# A nanobody against an Anaerococcus GntR regulator

A phenylalanine in the N-terminal loop stood out at this site on the target, a GntR-family transcriptional regulator from Anaerococcus. The starting nanobody gathered its CDR2 around that ring, while CDR3 lay against a largely hydrophobic patch of loops and helices.

Target sequence: MFLEIDFKSDLPIYEQIRRGIIIGLANGQINPGDKLPSVREMAENIGINLHTVNKAYKLLEADGVLTMDRRYGSLISEEKNAMKDFDADKISGELDYLLAICKLKGLKKEDFINHINKKWENKND

Starting nanobody: QLQLVESGGGLVQAGGSMRLSCAASRNIINFLIGWHRQAPGKQRELVAKITRSSDDYADSVKGRFTISRDNTKNTVYLQMNSLKVEDTAVYYCAALVGPLDPPYWGQGTQVTVSS

Here is the predicted structure of the unmutated complex.
């Protein structure tokens, strides 16, 4: 599965890259020890500014998802290190917002839980 | 695993139009697809790219080139209008299938714009 980039989105491209890598690691599409392309290679592959990719990689390093090393490149970290310092209260806040949207769209609790079960098991409809 | 075949190149007069096709061997809706070109003695450059939800262009072709796709045919198109001699190049289709993988490349198709 490729990183889905929306060049016209209000979500900054560096955040789209960051989220895509985190999701890939969580879903087993990317594994600890995997080597990401260099900042230059990734920028060329996507066709975006080098600084945009560098920002995404620095954020991933701060997340504990990536280790940047001049000799060995950009390596995906051990899963136990990933998101270790992520603020749990932020998870609650994001969930509150998502649930509000779902309720206003008329989604039933049972339907929402079913979607969670499918996505947690990495199952596609 | 993914095969890309470009077609539609050839000779065209300046000011003319041409449409390139990139046929993929499988569904490409979730891939980043790009058209690149390489003029003689120059580095290969990205001219247009398309994702599921968006497209984007190099400044040198913006307003003249349009990238589009037909997911039922697994095909990406490059419509080139108001062609200039400097658009002369070998045009390549490329697909990024994942963040770890290098791009898959087609063999290229020659576009020659005569004055």
């Amino acid at each position: 599965m490729f990183l889905e980039i929306d060049f016209k989105s209000d979500l900054p491209i560096y955040e789209q890259i960051r989220r895509g890598i985190i999701i890939g690691l969580a879903n087993g599409q990317i594994n600890p020890g995997d080597k990401l392309p260099s900042v230059r290679e990734m920028a060329e592959n996507i066709g975006i500014n080098l600084h945009t990719v560098n920002k995404a990689y620095k954020l991933l390093e701060a997340d504990g998802v990536l280790t940047m090393d001049r000799r060995y490149g950009s390596l995906i970290s051990e899963e136990k290190n990933a998101m270790k310092d992520f603020d749990a209260d932020k998870i609650s806040g994001e969930l509150d917002y998502l649930l509000a949207i779902c309720k206003l769209k008329g989604l039933k609790k049972e339907d929402f839980i079913n979607h969670i079960n499918k996505k947690w098991e990495n199952k596609n409809d | 695993q993914l095969q890309l075949v470009e077609s539609g190149g050839g000779l065209v007069q300046a000011g003319g139009s041409m449409r390139l096709s990139c046929a993929a061997s499988r569904n490409i809706i979730n891939f980043l697809i790009g058209w690149h070109r390489q003029a003689p003695g120059k580095q290969r450059e990205l001219v247009a790219k398309i994702t599921r939800s968006s497209d984007d262009y190099a400044d040198s072709v913006k307003g003249r080139f349009t990238i589009s796709r037909d997911n039922t045919k697994n095909t990406v198109y490059l419509q080139m209008n108001s062609l200039k001699v400097e658009d002369t190049a070998v045009y390549y289709c490329a697909a990024l299938v994942g963040p770890l993988d290098p791009p898959y490349w087609g063999q290229g198709t020659q576009v020659t714009v005569s004055s």

None of these binders was made or assayed; structures and binding effects alike were computed. Numbering is sequential along each chain, without an antibody scheme. Each candidate was built on and compared with the baseline, the best design up to that point.

## The binder's loops along the target's N terminus

For L32W/S54Q, predicted affinity fell relative to the baseline. Leu32 in CDR1 had rested against target Phe2 and Ile46, and Ser54 in CDR2 had hydrogen-bonded to the backbone of target Ile5 and Phe7. The candidate had no reliable pose, perhaps because one or both larger side chains crowded these contacts.

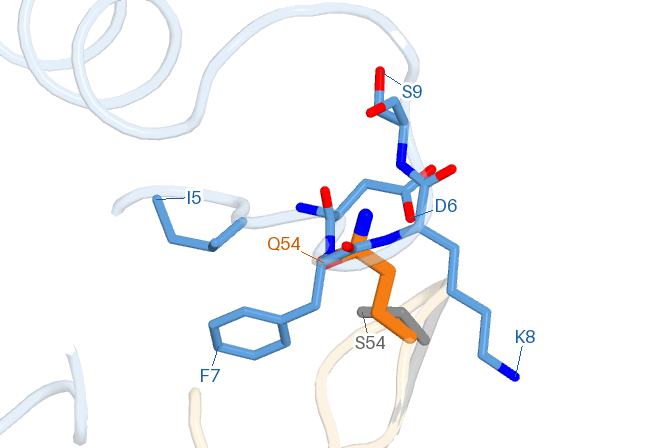
S54Q overlaid on the earlier pose, with the old side chain gray, the new one orange and target Ile5 through Ser9 blue. Throughout, dashed lines are the polar contacts of just the one model drawn; the discussion ignores those that don't recur across predictions.

With S53R/P99I, computed affinity increased, and this became the baseline. In CDR2, Arg53 traded serine's packing on target Asp6 for a salt bridge with Glu4. In CDR3, Ile99 kept target Leu3 and Ile21, left Ile30, and gained packing and a backbone hydrogen bond with Met1. Unlike proline, isoleucine has a backbone NH to donate, which may have helped. Binder Asn30 also replaced Leu32 and Leu96 against target Phe2.

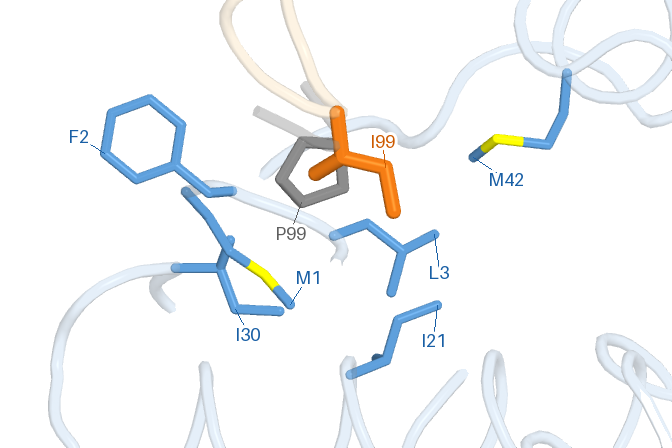
P99I among target Met1, Leu3, Ile21 and Ile30.

Checked in silico, D56T/G98I looked like a large downgrade. Asp56 in CDR2 had leaned on target Phe7, while Gly98 in CDR3 had only grazed target Met1. No dependable pose emerged. Both replacements branch near the backbone, which could have strained either loop.

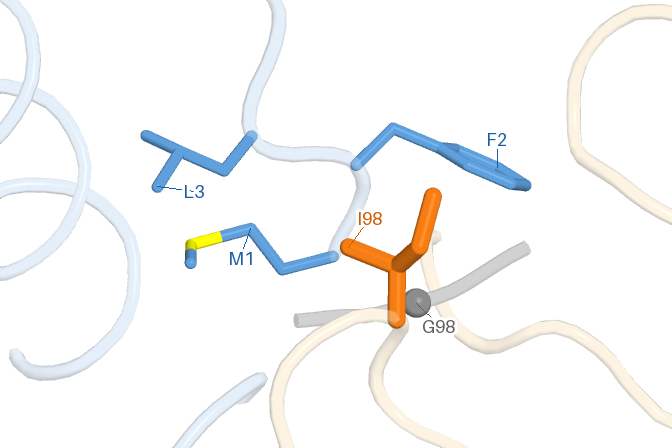
G98I beside target Met1, Phe2 and Leu3.

For I99V/L100F, modelled binding probably deteriorated. Binder Val99 kept the backbone bond to target Met1 but touched Met42 in place of Ile21. Binder Phe100 retained leucine's contacts with target Ile30, Asp34 and Leu36 and added Lys35. Valine's shorter reach or the ring's bulk may have suited this patch less well.

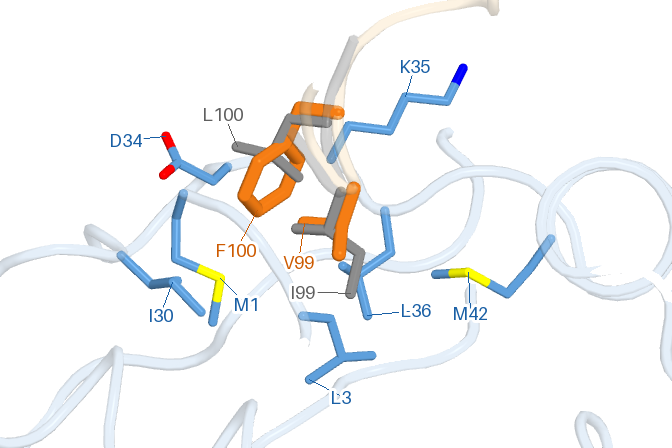
I99V/L100F with target Met1, Leu3, Ile30, Lys35, Leu36 and Met42.

## Target Phe7 and its charged neighbours

N30I/K49R was compared with the baseline, and its predicted binding was judged worse. In CDR1, isoleucine lost most of Asn30's contact with target Phe2. In CDR2, Arg49 kept lysine's packing on target Phe7 and its bond to the Gly47 backbone, adding another to Ile46. That addition may not have offset the looser packing, as binder Ser54 also stopped resting on target Phe7.

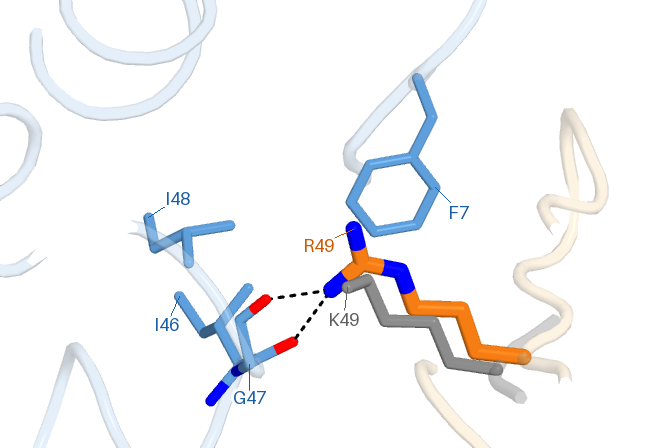
K49R near target Phe7, Ile46 and Gly47.

R52V/D56F was predicted to make the nanobody bind far worse. Valine could not sustain binder Arg52's salt bridge with target Glu4, and phenylalanine put a bulky ring where binder Asp56 had met target Phe7. Without a trustworthy pose, the cause stayed uncertain.

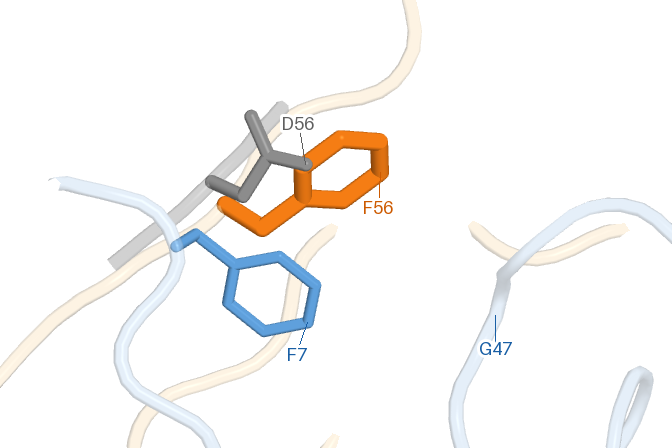
D56F next to target Phe7 and Gly47.

For R52Y/D55N, expected affinity fell sharply. Binder Arg52 and Asp55 had formed salt bridges with target Glu4 and Lys8, respectively, on either side of Phe7. The candidate could not be placed reliably, and neutralizing both charges may have left CDR2 poorly anchored.

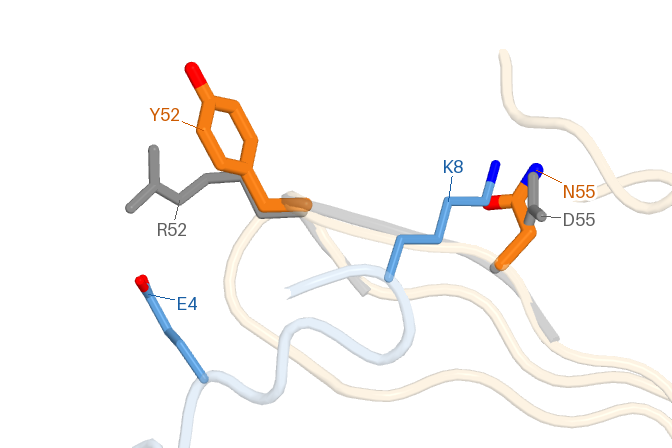
R52Y/D55N overlaid on the earlier pose, with target Glu4 and Lys8.

With T51V/D55Y in CDR2, computed affinity decreased. Valine resembles threonine in shape but lacks its hydroxyl, and the hydrogen bond to the target's Ile5 backbone disappeared. Binder Tyr55 lay against target Lys8 without aspartate's salt bridge. Either polar loss could have contributed.

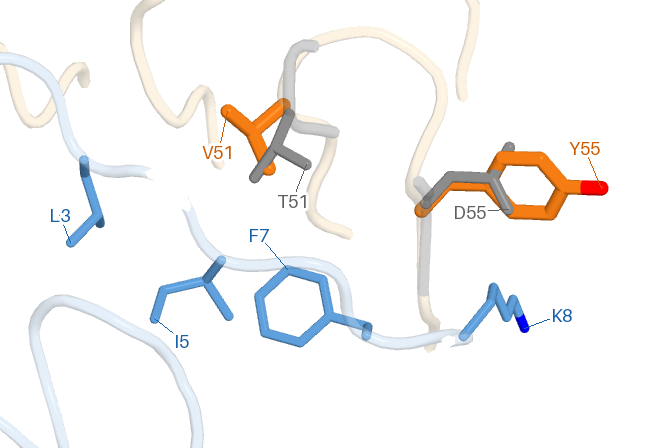
T51V/D55Y with target Leu3, Ile5, Phe7 and Lys8.

## The hydrophobic patch and the CDR2 edge

In silico, R53S/I99N looked like a major downgrade. It removed binder Arg53's salt bridge to target Glu4, put a polar amide where binder Ile99 had met target Met1, Leu3 and Ile21, and gave no credible pose. Only Asn99 distinguished it from the starting nanobody, suggesting that this greasy patch tolerated an amide poorly.

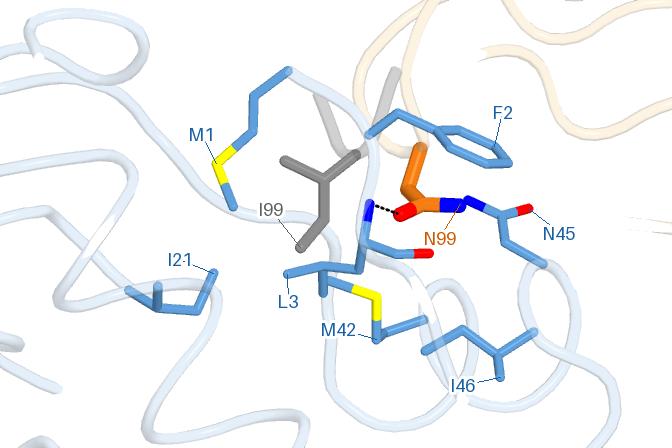
I99N among target Met1, Leu3, Ile21 and Met42.

For L32Y/K49W, binding probably weakened in the model. Binder Tyr32 kept leucine's contacts with target Phe7 and Ile46 and added a bond to the Ile46 backbone. Binder Trp49 still touched target Phe7 and Gly47 but lost lysine's hydrogen bond. The rings may have shifted nearby residues, since binder Asn30 left target Phe2 and binder Asp55 lost its bridge to target Lys8.

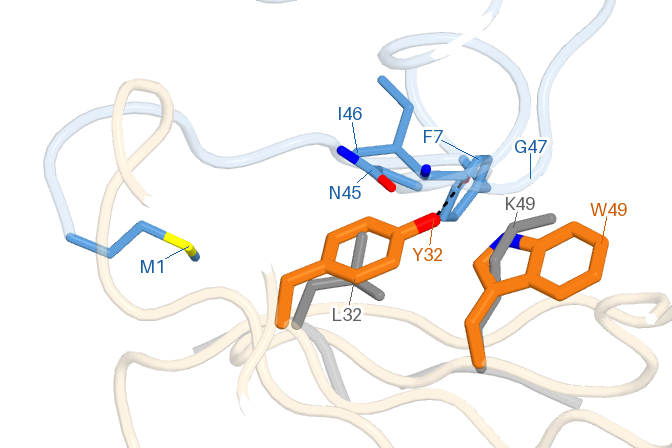
L32Y/K49W around target Phe7, Ile46 and Gly47.

S54V/D56M/V97F was weighed against the baseline, and its computed binding was judged far worse. Binder Ser54 and Asp56 had both sat against target Phe7, while Val97 in CDR3 had merely brushed target Met1 and Phe2. No pose was convincing. Loss of the serine hydroxyl and added bulk were both plausible causes.

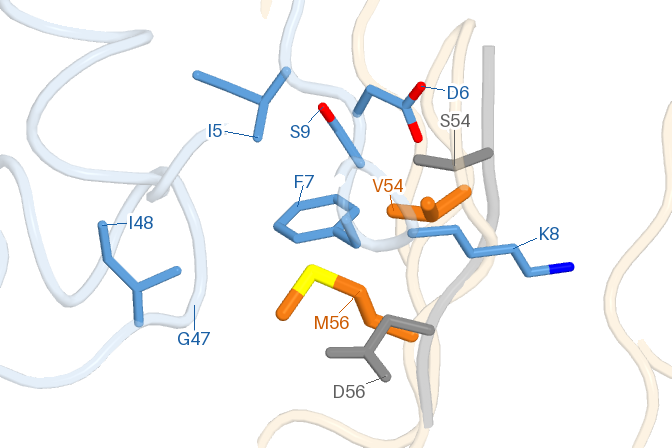
S54V/D56M overlaid on the earlier pose, near target Ile5, Asp6, Phe7 and Gly47.

R53G/I99P made the nanobody bind far worse in the prediction. Glycine gave up the salt bridge to target Glu4, and proline removed the backbone NH available to target Met1. The pose became uncertain. As only Gly53 separated this candidate from the start, a side chain there may have helped steady CDR2.

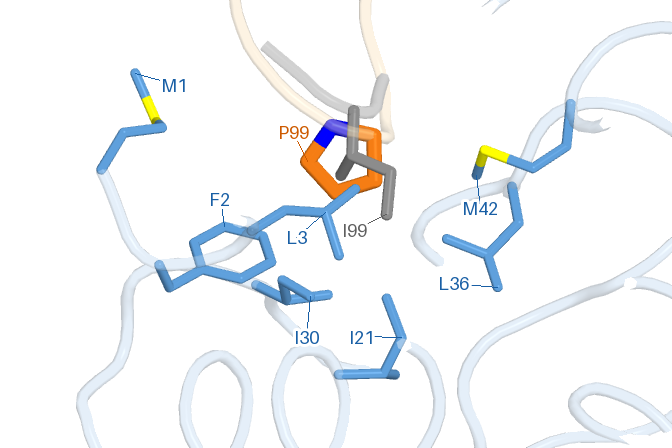
I99P with target Met1, Leu3, Ile21 and Ile30.

## Target Met1 to Lys8, backbone and side chains

For T51R/R53N, predicted affinity dropped steeply. Binder Thr51 had bonded to the target's Ile5 backbone, and binder Arg53 had paired with target Glu4. A long arginine may not have fitted at position 51, though there was no reliable pose to confirm this.

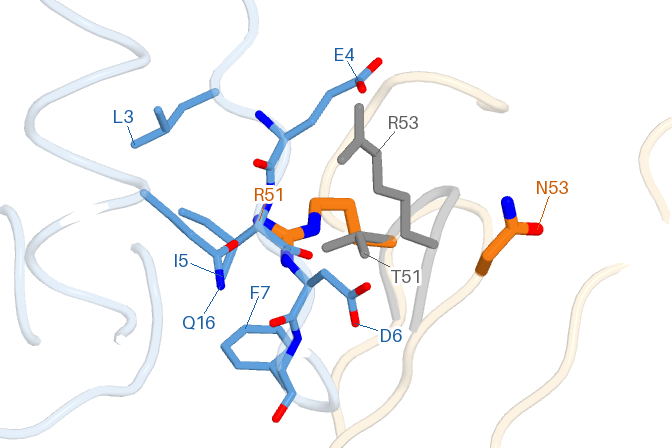
T51R/R53N overlaid on the earlier pose, along target Leu3 through Phe7.

With R53Y/S54Y, modelled affinity decreased greatly. Aromatic rings replaced the binder's arginine at target Glu4 and its serine against the backbone of target Ile5 and Phe7. The complex could not be modelled with confidence, possibly because that close approach left too little room.

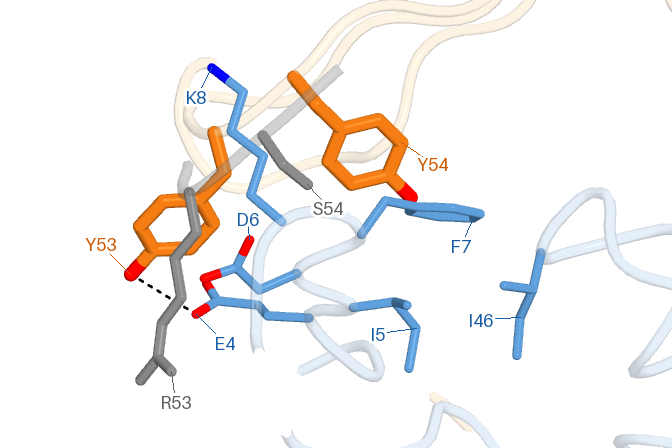
R53Y/S54Y beside target Glu4 through Lys8.

Checked computationally, F31A/R53S looked like an upgrade and became the baseline. Binder Ser53 replaced the salt bridge with side-chain and backbone hydrogen bonds to target Glu4, which binder Thr51 now engaged too. Binder Ile99 lost touch with target Ile21. Ala31 in CDR1 skimmed target Phe2 just as phenylalanine had. The compact polar network may have helped, but the effects of the two edits were not separated.

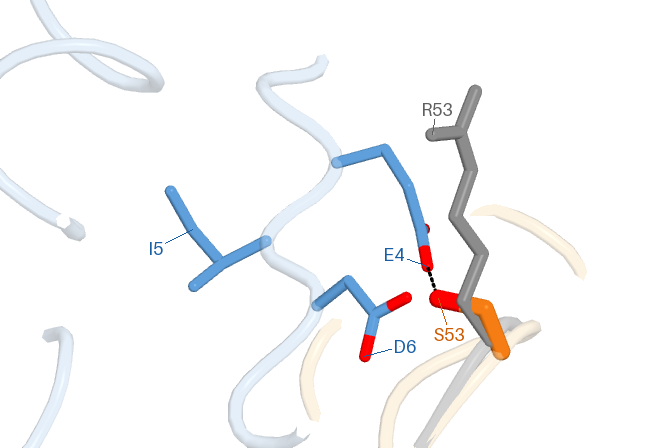
R53S with target Glu4, Ile5 and Asp6.

For S54I/D55I, predicted binding deteriorated severely. Isoleucine could supply neither binder Ser54's hydroxyl for the target's Ile5 and Phe7 backbone nor binder Asp55's charge for target Lys8. No dependable pose remained, consistent with this edge needing polar partners.

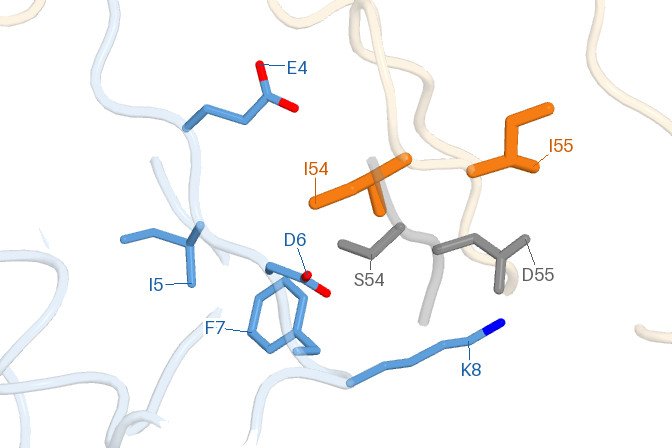
S54I/D55I along target Glu4 through Lys8.

T51S/G98S/P103L was set against the baseline, and its predicted binding was judged far better, so all three edits were kept. Binder Ser51 preserved threonine's bonds to target Glu4 and Ile5. In CDR3, Ser98 turned glycine's glancing contact with target Met1 into packing and a hydrogen bond to its backbone, while Leu103 rested on target Asn45 as proline had. Binder Ile99 regained target Ile21 and added Met42. CDR3 may have seated more snugly, though no single edit could be credited.

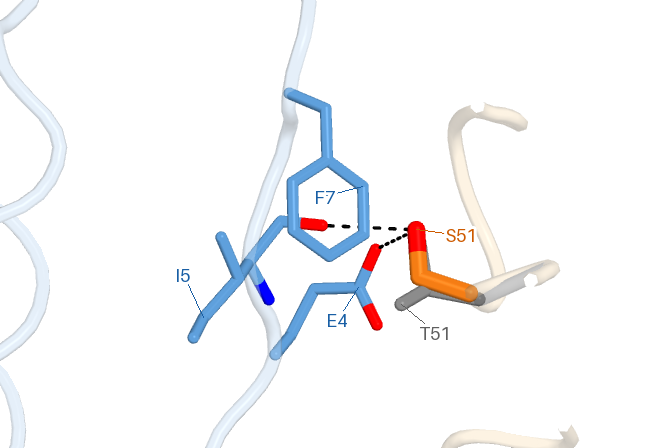
T51S near target Glu4, Ile5 and Phe7.

## The whole interface

The best design overall carried F31A/T51S/G98S/P99I/P103L, with position 53 back at its starting serine. It was predicted to bind far better than the start, and its interface was modelled with confidence.

Final nanobody: QLQLVESGGGLVQAGGSMRLSCAASRNIINALIGWHRQAPGKQRELVAKISRSSDDYADSVKGRFTISRDNTKNTVYLQMNSLKVEDTAVYYCAALVSILDPLYWGQGTQVTVSS

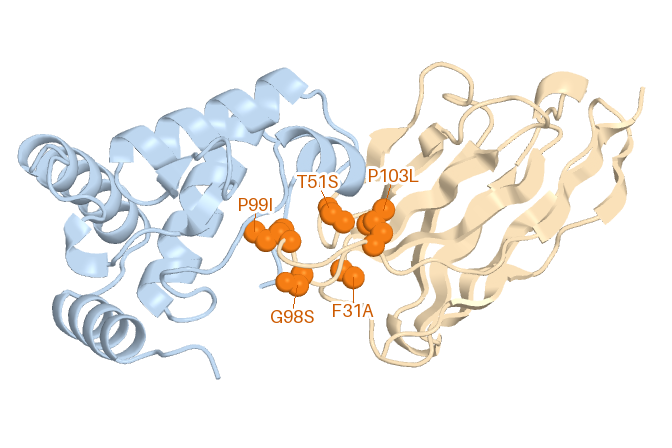
The final complex, with the target pale blue, the binder pale orange and side chains that differ from the start as orange spheres.

In CDR2, the predictions favored small hydroxyl side chains at 51, 53 and 54, facing target Glu4 and the backbone of Ile5 and Phe7. They also favored keeping binder Arg52 beside target Glu4, binder Asp55 opposite target Lys8, and binder Asn30 on target Phe2. Binder Leu32, Lys49 and Asp56 surrounded the target's Phe7.

In CDR3, they favored isoleucine at 99, offering a backbone NH and aliphatic packing to the patch around target Met1, Leu3, Ile21 and Met42. Binder Ser98, Leu100 and Leu103 accompanied it.

Candidates were predicted to fare worse when they put aromatic bulk into CDR2 or at 32 or 100, removed the hydroxyl at 51 or 54, neutralized 52 or 55, or replaced Ile99. Because edits came in groups, these preferences were firmer for the combinations than for any single position.